# A minibinder against holo-[acyl-carrier-protein] synthase

The target, holo-[acyl-carrier-protein] synthase from Frondihabitans: MLPRARIGTDVFSVSDLESSVAAFGDRYLGRLFTPLELSQSARDPERLAARFAGKEAVAKILRLPSSAALPYRDIEIANAPSGAPLVRLHGLAREAALHQGVGRIEISLSHDTGRALATAVTLLTRKEPRIVNDAIRASLSAYGHLTSPVESLLDTDDLYQAGLSSHATVNVMLALEDELDIEFPDELLSRDTFATIAAIEAAARSLVPADAAADAR

The starting minibinder, 63 residues long: MKKYRYTPEQLEILKEIHKEIVATEGGDELDLELKAMMRFVRKHGFENNPPLTEDDFEYAFRQ

Predicted structure:
Amino acid sequence: MLPRARIGTDVFSVSDLESSVAAFGDRYLGRLFTPLELSQSARDPERLAARFAGKEAVAKILRLPSSAALPYRDIEIANAPSGAPLVRLHGLAREAALHQGVGRIEISLSHDTGRALATAVTLLTRKEPRIVNDAIRASLSAYGHLTSPVESLLDTDDLYQAGLSSHATVNVMLALEDELDIEFPDELLSRDTFATIAAIEAAARSLVPADAAADAR
Amino acid sequence: MKKYRYTPEQLEILKEIHKEIVATEGGDELDLELKAMMRFVRKHGFENNPPLTEDDFEYAFRQ
């Protein structure tokens, strides 16, 4: 089964960028570009326009809602040592990528007199084990009906004393199976498995395929 | 999509799964109830698979 792909493309006018710089100055550039992007482009309008088109193309891959107010600096289009463009995600953009399973984003930039074009592509990856704690906490928040906010719980806190009921335990287990694409075997279907966030995490990590875990450095 | 709840007929299936598990497996009562609920939802995944409620639990295991 081939993994699902996402593609984003954008075209941006170099003269529109130049007009905005003329009207708003360096504050405009500092809102859109990191210091690294400004230095690597040498502030050349064609290169900056291409990076802006790149940010728009990547934003389409991330499919953030319009209300999210994505800071464009969070999508950094840097140069690899070879000179090839390299996408680096920060802040909200990085969180969105991790949440959706957006893997490495490949990008191609081009410019011709007056226009800049960018095309970005990614393959969606399976959910990574390093987000397992966040999935557990989200499932507890949605289905656990705990007496305390999940954010206030330590990984070692007793969940049953925090209000986790037997039926809520099942609802949390099902939500985790769906979110993590795992299935708890019969030997893990016990109250001990769900006594703490740490115990749930250990059980869930034991069920994640080893090749997905190998992506972590 | 309209809200869905488990019917008494569906919860009777949960009771039967629980009886079978108790008859064939040993262990803690609460663990066997957990296993019964998981097998019920997995095997008899009804449309939209609604979350189990406290009332569903009480019906199946306490009255």
């Amino acid at each position: 089964m081939l993994p699902r792909a996402r593609i984003g493309t954008d075209v941006f006018s170099v003269s529109d960028l130049e007009s905005s710089v003329a009207a708003f100055g360096d504050r405009y550039l500092g809102r859109l570009f990191t210091p690294l992007e400004l230095s690597q482009s040498a502030r050349d309008p064609e290169r900056l326009a291409a990076r802006f088109a790149g940010k728009e193309a990547v934003a389409k891959i991330l499919r953030l809602p319009s209300s999210a107010a994505l800071p464009y600096r969070d999508i950094e289009i840097a140069n690899a040592p070879s000179g090839a463009p390299l996408v680096r995600l920060h802040g909200l953009a990085r969180e969105a990528a991790l949440h959706q399973g957006v893997g490495r984003i490949e990008i191609s930039l081009s410019h011709d007199t007056g226009r800049a074009l960018a095309t970005a592509v990614t393959l969606l990856t399976r959910k990574e084990p390093r987000i397992v704690n966040d999935a557990i906490r989200a499932s507890l928040s949605a289905y656990g009906h705990l007496t305390s906010p999940v954010e206030s719980l330590l990984d070692t806190d007793d969940l049953y004393q925090a209000g986790l009921s037997s039926h809520a335990t099942v609802n949390v287990m099902l939500a985790l199976e769906d979110e993590l694409d795992i299935e708890f075997p019969d030997e893990l279907l016990s109250r001990d498995t769900f006594a703490t966030i740490a115990a749930i995490e250990a059980a869930a990590r034991s069920l994640v395929p080893a090749d997905a875990a190998a992506d972590a450095r | 999509m309209k809200k869905y709840r488990y019917t008494p007929e569906q919860l009777e299936i949960l009771k039967e799964i629980h009886k079978e598990i108790v008859a064939t497996e040993g262990g803690d009562e609460l663990d066997l109830e957990l296993k019964a609920m998981m097998r019920f939802v997995r095997k008899h995944g009804f449309e939209n698979n609604p979350p189990l409620t406290e009332d569903d639990f009480e019906y199946a295991f306490r009255q």

The target site is a hydrophobic patch formed by V170, M173, L174 and L189. Around it lie polar S166, H167 and N171, acidic E177, E183 and D186, and basic R191. The starting binder lays its second helix across the patch, while the following loop and third helix meet the polar edge. All residues numbered above 63 belong to the target, and all mutations are in the binder.

Both the structures and the effects on binding are computed rather than measured. Each variant is built from, and compared with, the best design so far, called the incumbent.

## 1. K35M

The bottom line on K35M is poorer predicted binding. In the binder's second helix, K35 rests against target L189, whereas methionine only grazes L189 and D186. Lysine may suit this spot because it offers both a hydrocarbon stem and a positive charge near an acidic residue. K35 stays.

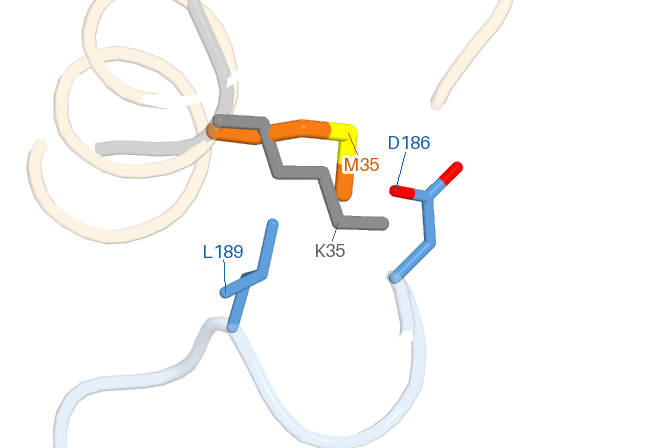
K35M, with the old side chain in gray, the new one in orange, and target D186 and L189 in blue. Each close-up shows one of several predicted models, with close polar atoms joined by dashes; the text goes by what most predictions agree on, which may be fewer bonds.

## 2. F57T

Should F57T be adopted, the target is expected to be held more weakly. F57, in the third helix, lies against target S166. The smaller threonine merely brushes H167, and binder E54 loses its backbone hydrogen bond to that histidine. The ring may help seat this end of the binder, and it is retained.

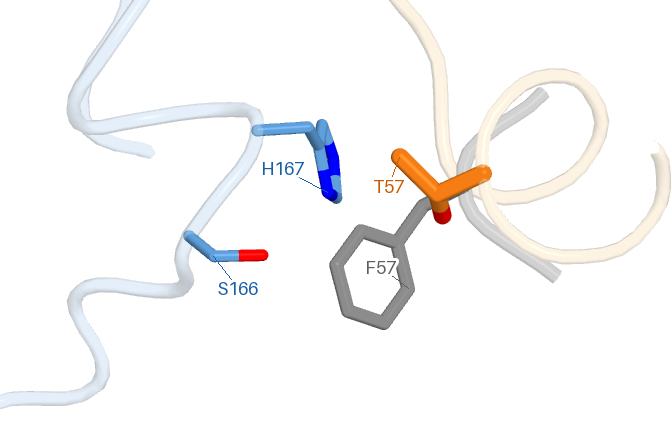
F57T beside target S166 and H167.

## 3. K3D/L30F/M38A

Once K3D/L30F/M38A is made, the modelled interaction is strengthened. Loop position 3 has no lasting target contact in either form. In the second helix, F30 reaches target Y160, S166 and T169 as well as R191, while A38 gives up most of methionine's contact with the hydrophobic patch. Binder L34 gains V170 and F194, P51 gains Y143, and L52 leaves V170.

The helix may be settling differently, but no single mutation can be credited. The triple variant becomes the incumbent.

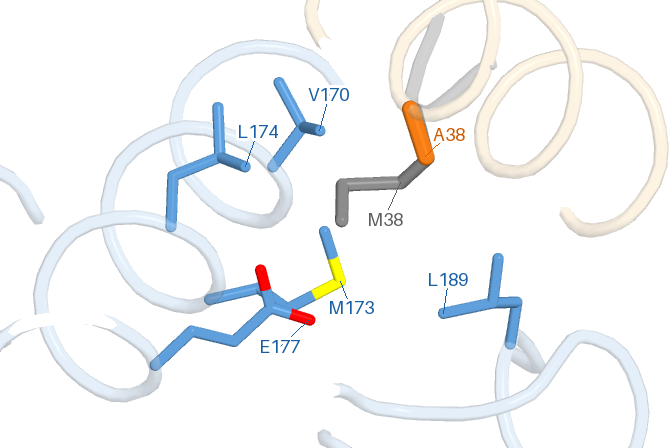
M38A with target V170, M173, L174, E177 and L189.

## 4. E33D/V41L/E54D

E33D/V41L/E54D is flagged for a predicted loss of affinity. Shortening binder E33 removes its glancing contact with target S166, while L41 adds V170 to its contact with L174. D54 still hydrogen-bonds to H167, but without the backbone bond and packing that E54 provides. These effects cannot be separated here, and the incumbent stands.

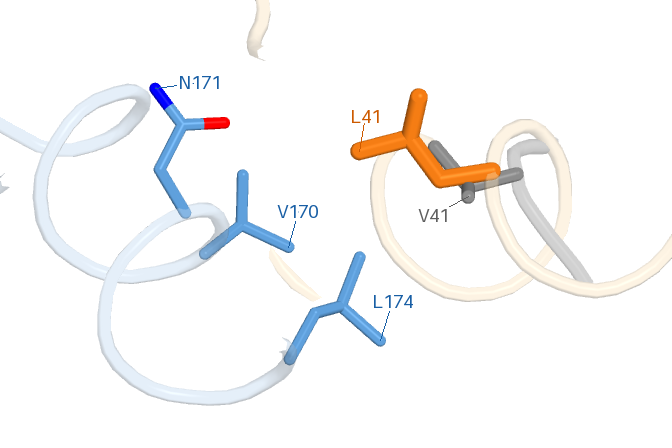
V41L near target V170, N171 and L174.

## 5. K35E/L52N/E54L

For K35E/L52N/E54L, the bottom line is far poorer predicted binding. In the incumbent, K35 leans on target L189, and L52 and E54 make backbone hydrogen bonds to N171 and H167, respectively. The variant cannot be placed reliably on the target, so there are no new contacts to interpret. Repulsion between E35 and target D186 is one possible contributor. None of the mutations is kept.

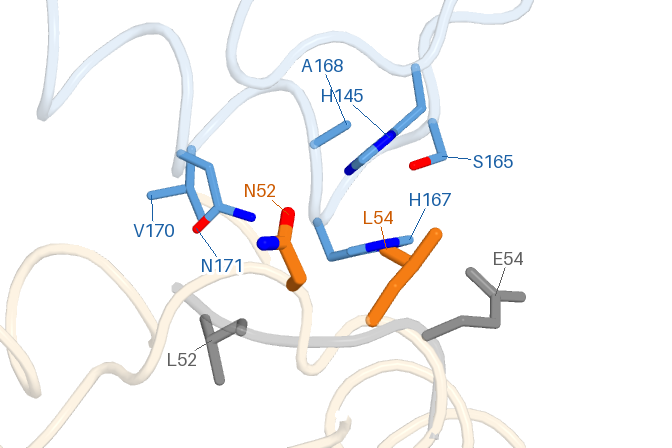
L52N and E54L, with the variant laid onto the earlier design's pose, near target H167, V170 and N171.

## 6. L52M

Should L52M be adopted, the target is predicted to be held more tightly. This loop residue keeps its backbone hydrogen bond to target N171 and adds one to H167, and neighbouring T53 also gains a backbone bond to H167. Because the gains involve the main chain, flexible, unbranched methionine probably acts by letting the loop fit the polar edge better. This variant is the new incumbent.

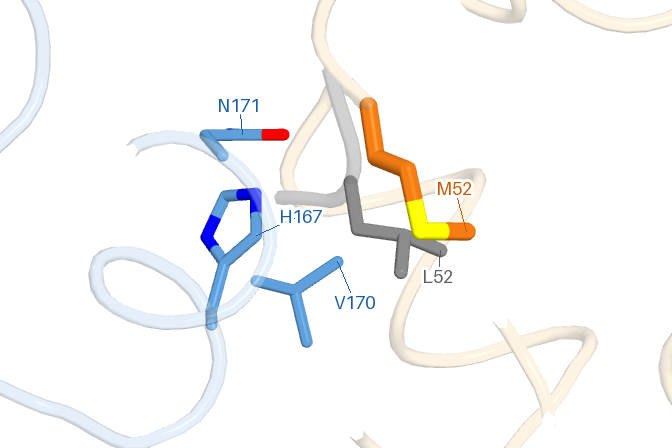
L52M with target H167, V170 and N171.

## 7. D28G/M37L/R42K

Once D28G/M37L/R42K is made, the computed interaction is severely undermined. Glycine removes the salt bridge from binder loop residue D28 to target R191. In the second helix, M37 spans V170, M173 and L174, but leucine reaches only V170. K42 keeps the salt bridge to E177 yet loses arginine's hold on E183 and the F184 backbone, plausibly because an amine cannot bridge partners as a broad guanidinium group can. Any of these losses could matter, and all three mutations are discarded.

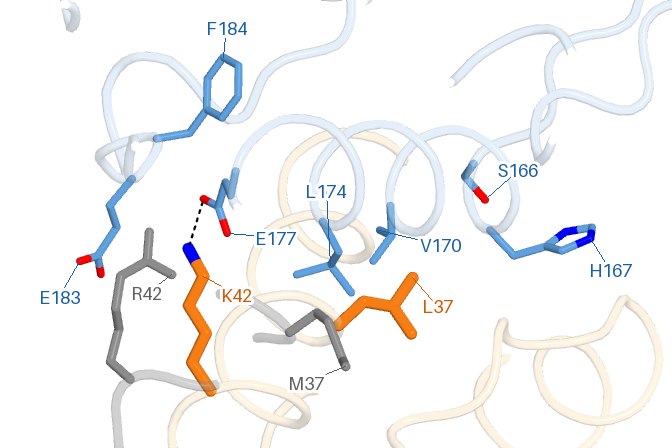
R42K and M37L with target residues including V170, L174, E177, E183 and F184.

## 8. V41L

V41L on its own registers as making little difference to predicted affinity. Valine in the second helix scarcely reaches target L174; leucine sits against it, and binder A38 gains contact with M173. The added packing brings no evident benefit, so V41 stays. The result also suggests that the loss in variant 4 comes from E33D, E54D or both, although the incumbent has since changed.

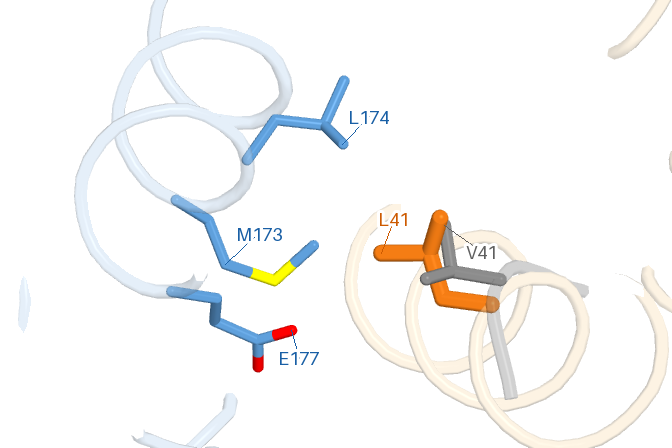
V41L beside target M173, L174 and E177.

## 9. M52H

The net result of M52H is much poorer predicted binding. Histidine lies against target V170 and N171 and keeps the backbone bond to N171, but binder positions 52 and 53 both lose their backbone bonds to H167. M37 also withdraws from M173 and L174. The rigid ring appears to gain local contact at the expense of the surrounding fit. M52 is retained.

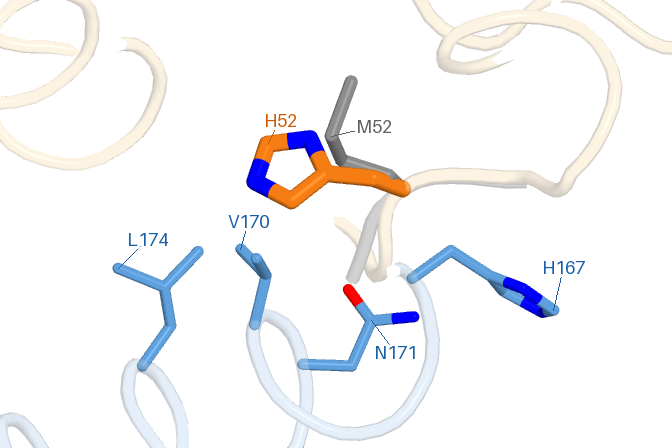
M52H with target H167, V170, N171 and L174.

## 10. L34S

Should L34S be adopted, the expected hold on the target is far weaker. From the second helix, L34 nestles among target T169, V170, M173, L189, S190 and F194. Small, polar serine only skims part of this surface, probably leaving a hydrophobic hollow unfilled. The salt bridge between binder D28 and target R191 disappears too. The incumbent keeps L34.

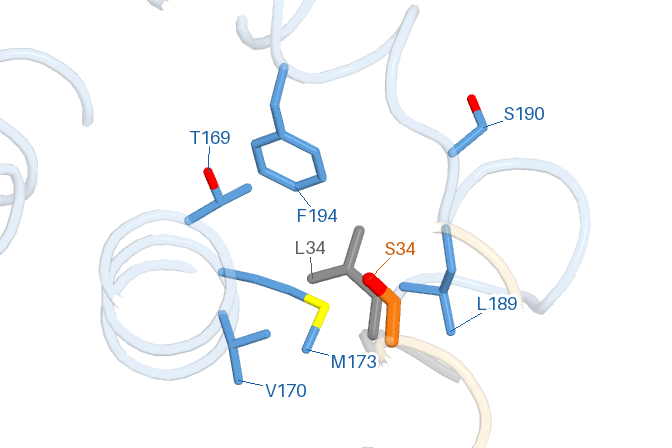
L34S among target T169, V170, M173, L189, S190 and F194.

## 11. L34Y

With L34Y in place, the predicted interaction is greatly undermined. Where leucine fits into the middle of the patch, tyrosine yields no dependable binding arrangement, so contacts cannot show the cause. Its ring and hydroxyl may be too large or too polar for the space. Together with serine, this points to a need for a medium-sized nonpolar side chain, and L34 remains.

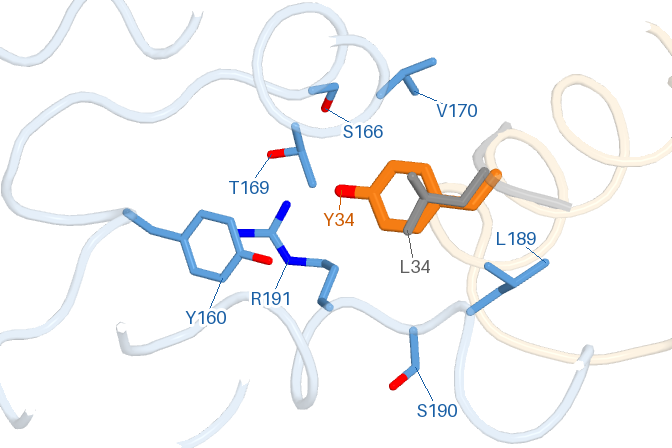
L34Y with target Y160, S166, T169, V170, L189, S190 and R191.

## 12. D28A

D28A is flagged for a large loss of predicted affinity. Alanine cannot form aspartate's salt bridge to target R191 and makes no persistent contact of its own. Farther away, binder M37 loses M173 and L174, and M52 loses its backbone bond to H167. New contacts from E33, V41 and F57 do not compensate. The charge pair may help position the whole binder, which would also fit variant 7. D28 is kept.

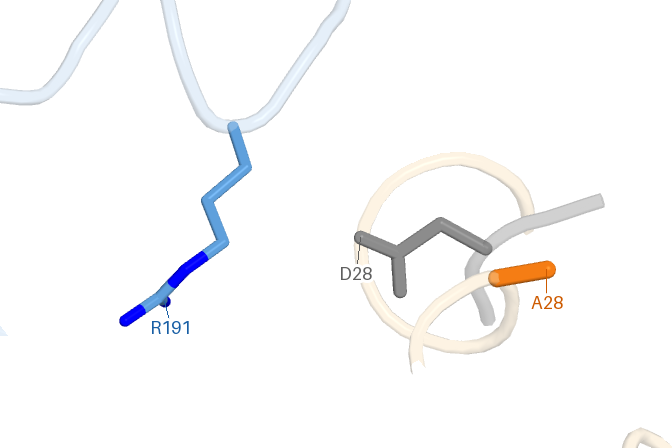
D28A opposite target R191.

## 13. F30L

The bottom line on F30L is improved predicted binding. The restored leucine touches the same target residues as phenylalanine: Y160, S166, T169 and R191. Binder D28 now nestles against R191 in addition to pairing with its charge, while E33 loses a hydrogen bond to S166. The smaller side chain may allow a closer fit around R191, though the contacts explain the gain only partly.

In the starting design L30 reaches only R191, so what a residue touches depends on the rest of the binder. The reversion becomes the incumbent.

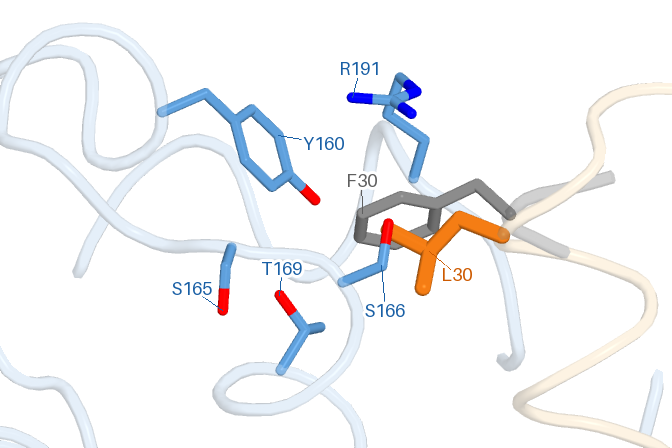
F30L with target Y160, S165, S166, T169 and R191.

## 14. F57Q

Should F57Q be adopted, the target is predicted to be held much more weakly. Like phenylalanine, glutamine lies against target S166 and H167, and it even adds a hydrogen bond to S166. However, binder M52 and T53 lose their backbone bonds to H167. A new polar contact seems a poor exchange for the ring's support of that loop, and F57 stays.

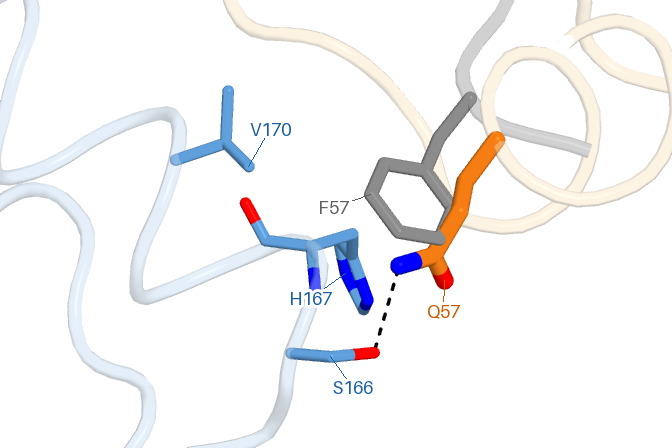
F57Q beside target S166, H167 and V170.

## 15. F57A

Once F57A is made, the modelled interaction is weakened. Alanine loses target S166 and hardly reaches H167. The backbone bonds from M52 and T53 to H167 again vanish, although binder R62 gains a hydrogen bond to S166. Threonine, glutamine and alanine all cost backbone bonding to H167, which supports a positioning role for the ring. The contacts do not explain why glutamine fares worse than alanine. The incumbent is unchanged.

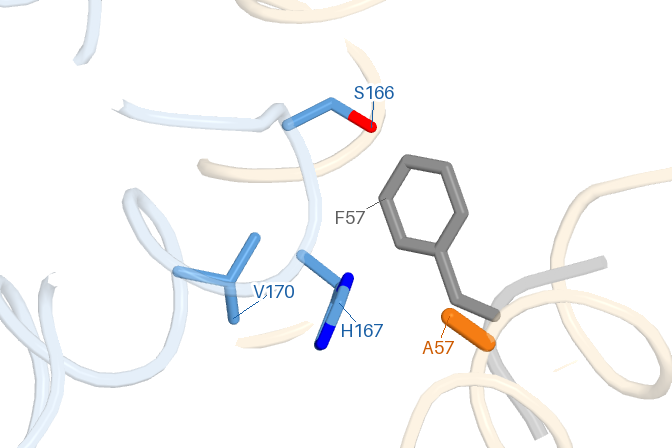
F57A beside target S166, H167 and V170.

## 16. M52I

M52I registers as a large drop in computed affinity. Isoleucine keeps the backbone bond to target N171 but loses the one to H167. Binder M37 gains contact with S166 and H167, while D28 parts from R191 and L30 from Y160. Branching next to the backbone may constrain the loop and shift the binder across the site. The mutation is not kept.

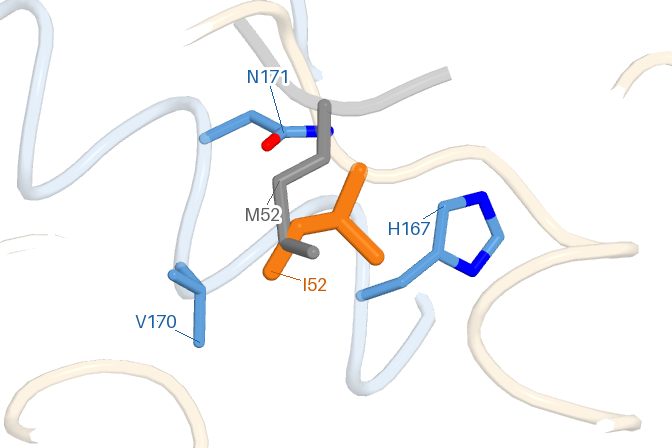
M52I with target H167, V170 and N171.

## The resulting design and what the target wants

The best design overall is variant 13: MKDYRYTPEQLEILKEIHKEIVATEGGDELDLELKAMARFVRKHGFENNPPMTEDDFEYAFRQ

It differs from the start by K3D/M38A/L52M and is predicted to bind far better, with a confidently modelled interface.

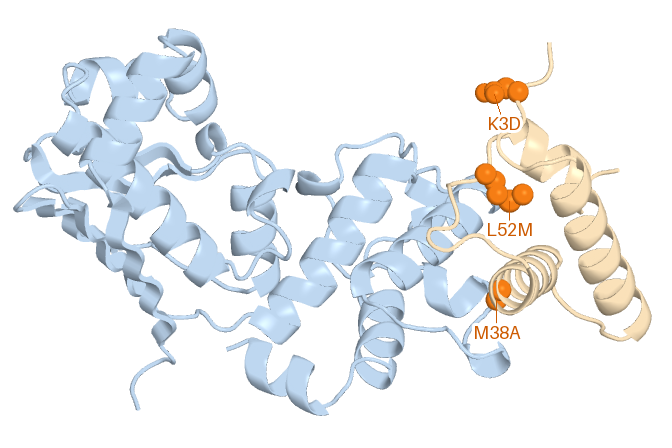
The whole final complex, with the target in pale blue, the binder in pale orange, and side chains that differ from the start as orange spheres.

The predictions favor a binder helix with a well-fitted aliphatic face: L34 in the middle of the hydrophobic patch, M37 across target V170, M173 and L174, and leucine rather than phenylalanine at position 30. Complementary charges flank this face. Binder D28 pairs with target R191, R39 with D186, and R42 with E177 and E183, although only D28 is tested alone. A38 and D3 arrive together, so their separate contributions remain unknown.

At the polar edge, the predictions favor backbone hydrogen bonds to target H167 and N171, apparently supported by flexible methionine at binder position 52 and an aromatic ring at 57. They disfavor a small polar or bulky aromatic residue at 34, removal of the charge at 28 or 35, histidine or isoleucine at 52, and small or polar replacements at 57. A new side-chain contact appears to be worth little when it comes at the cost of the backbone bonds to H167.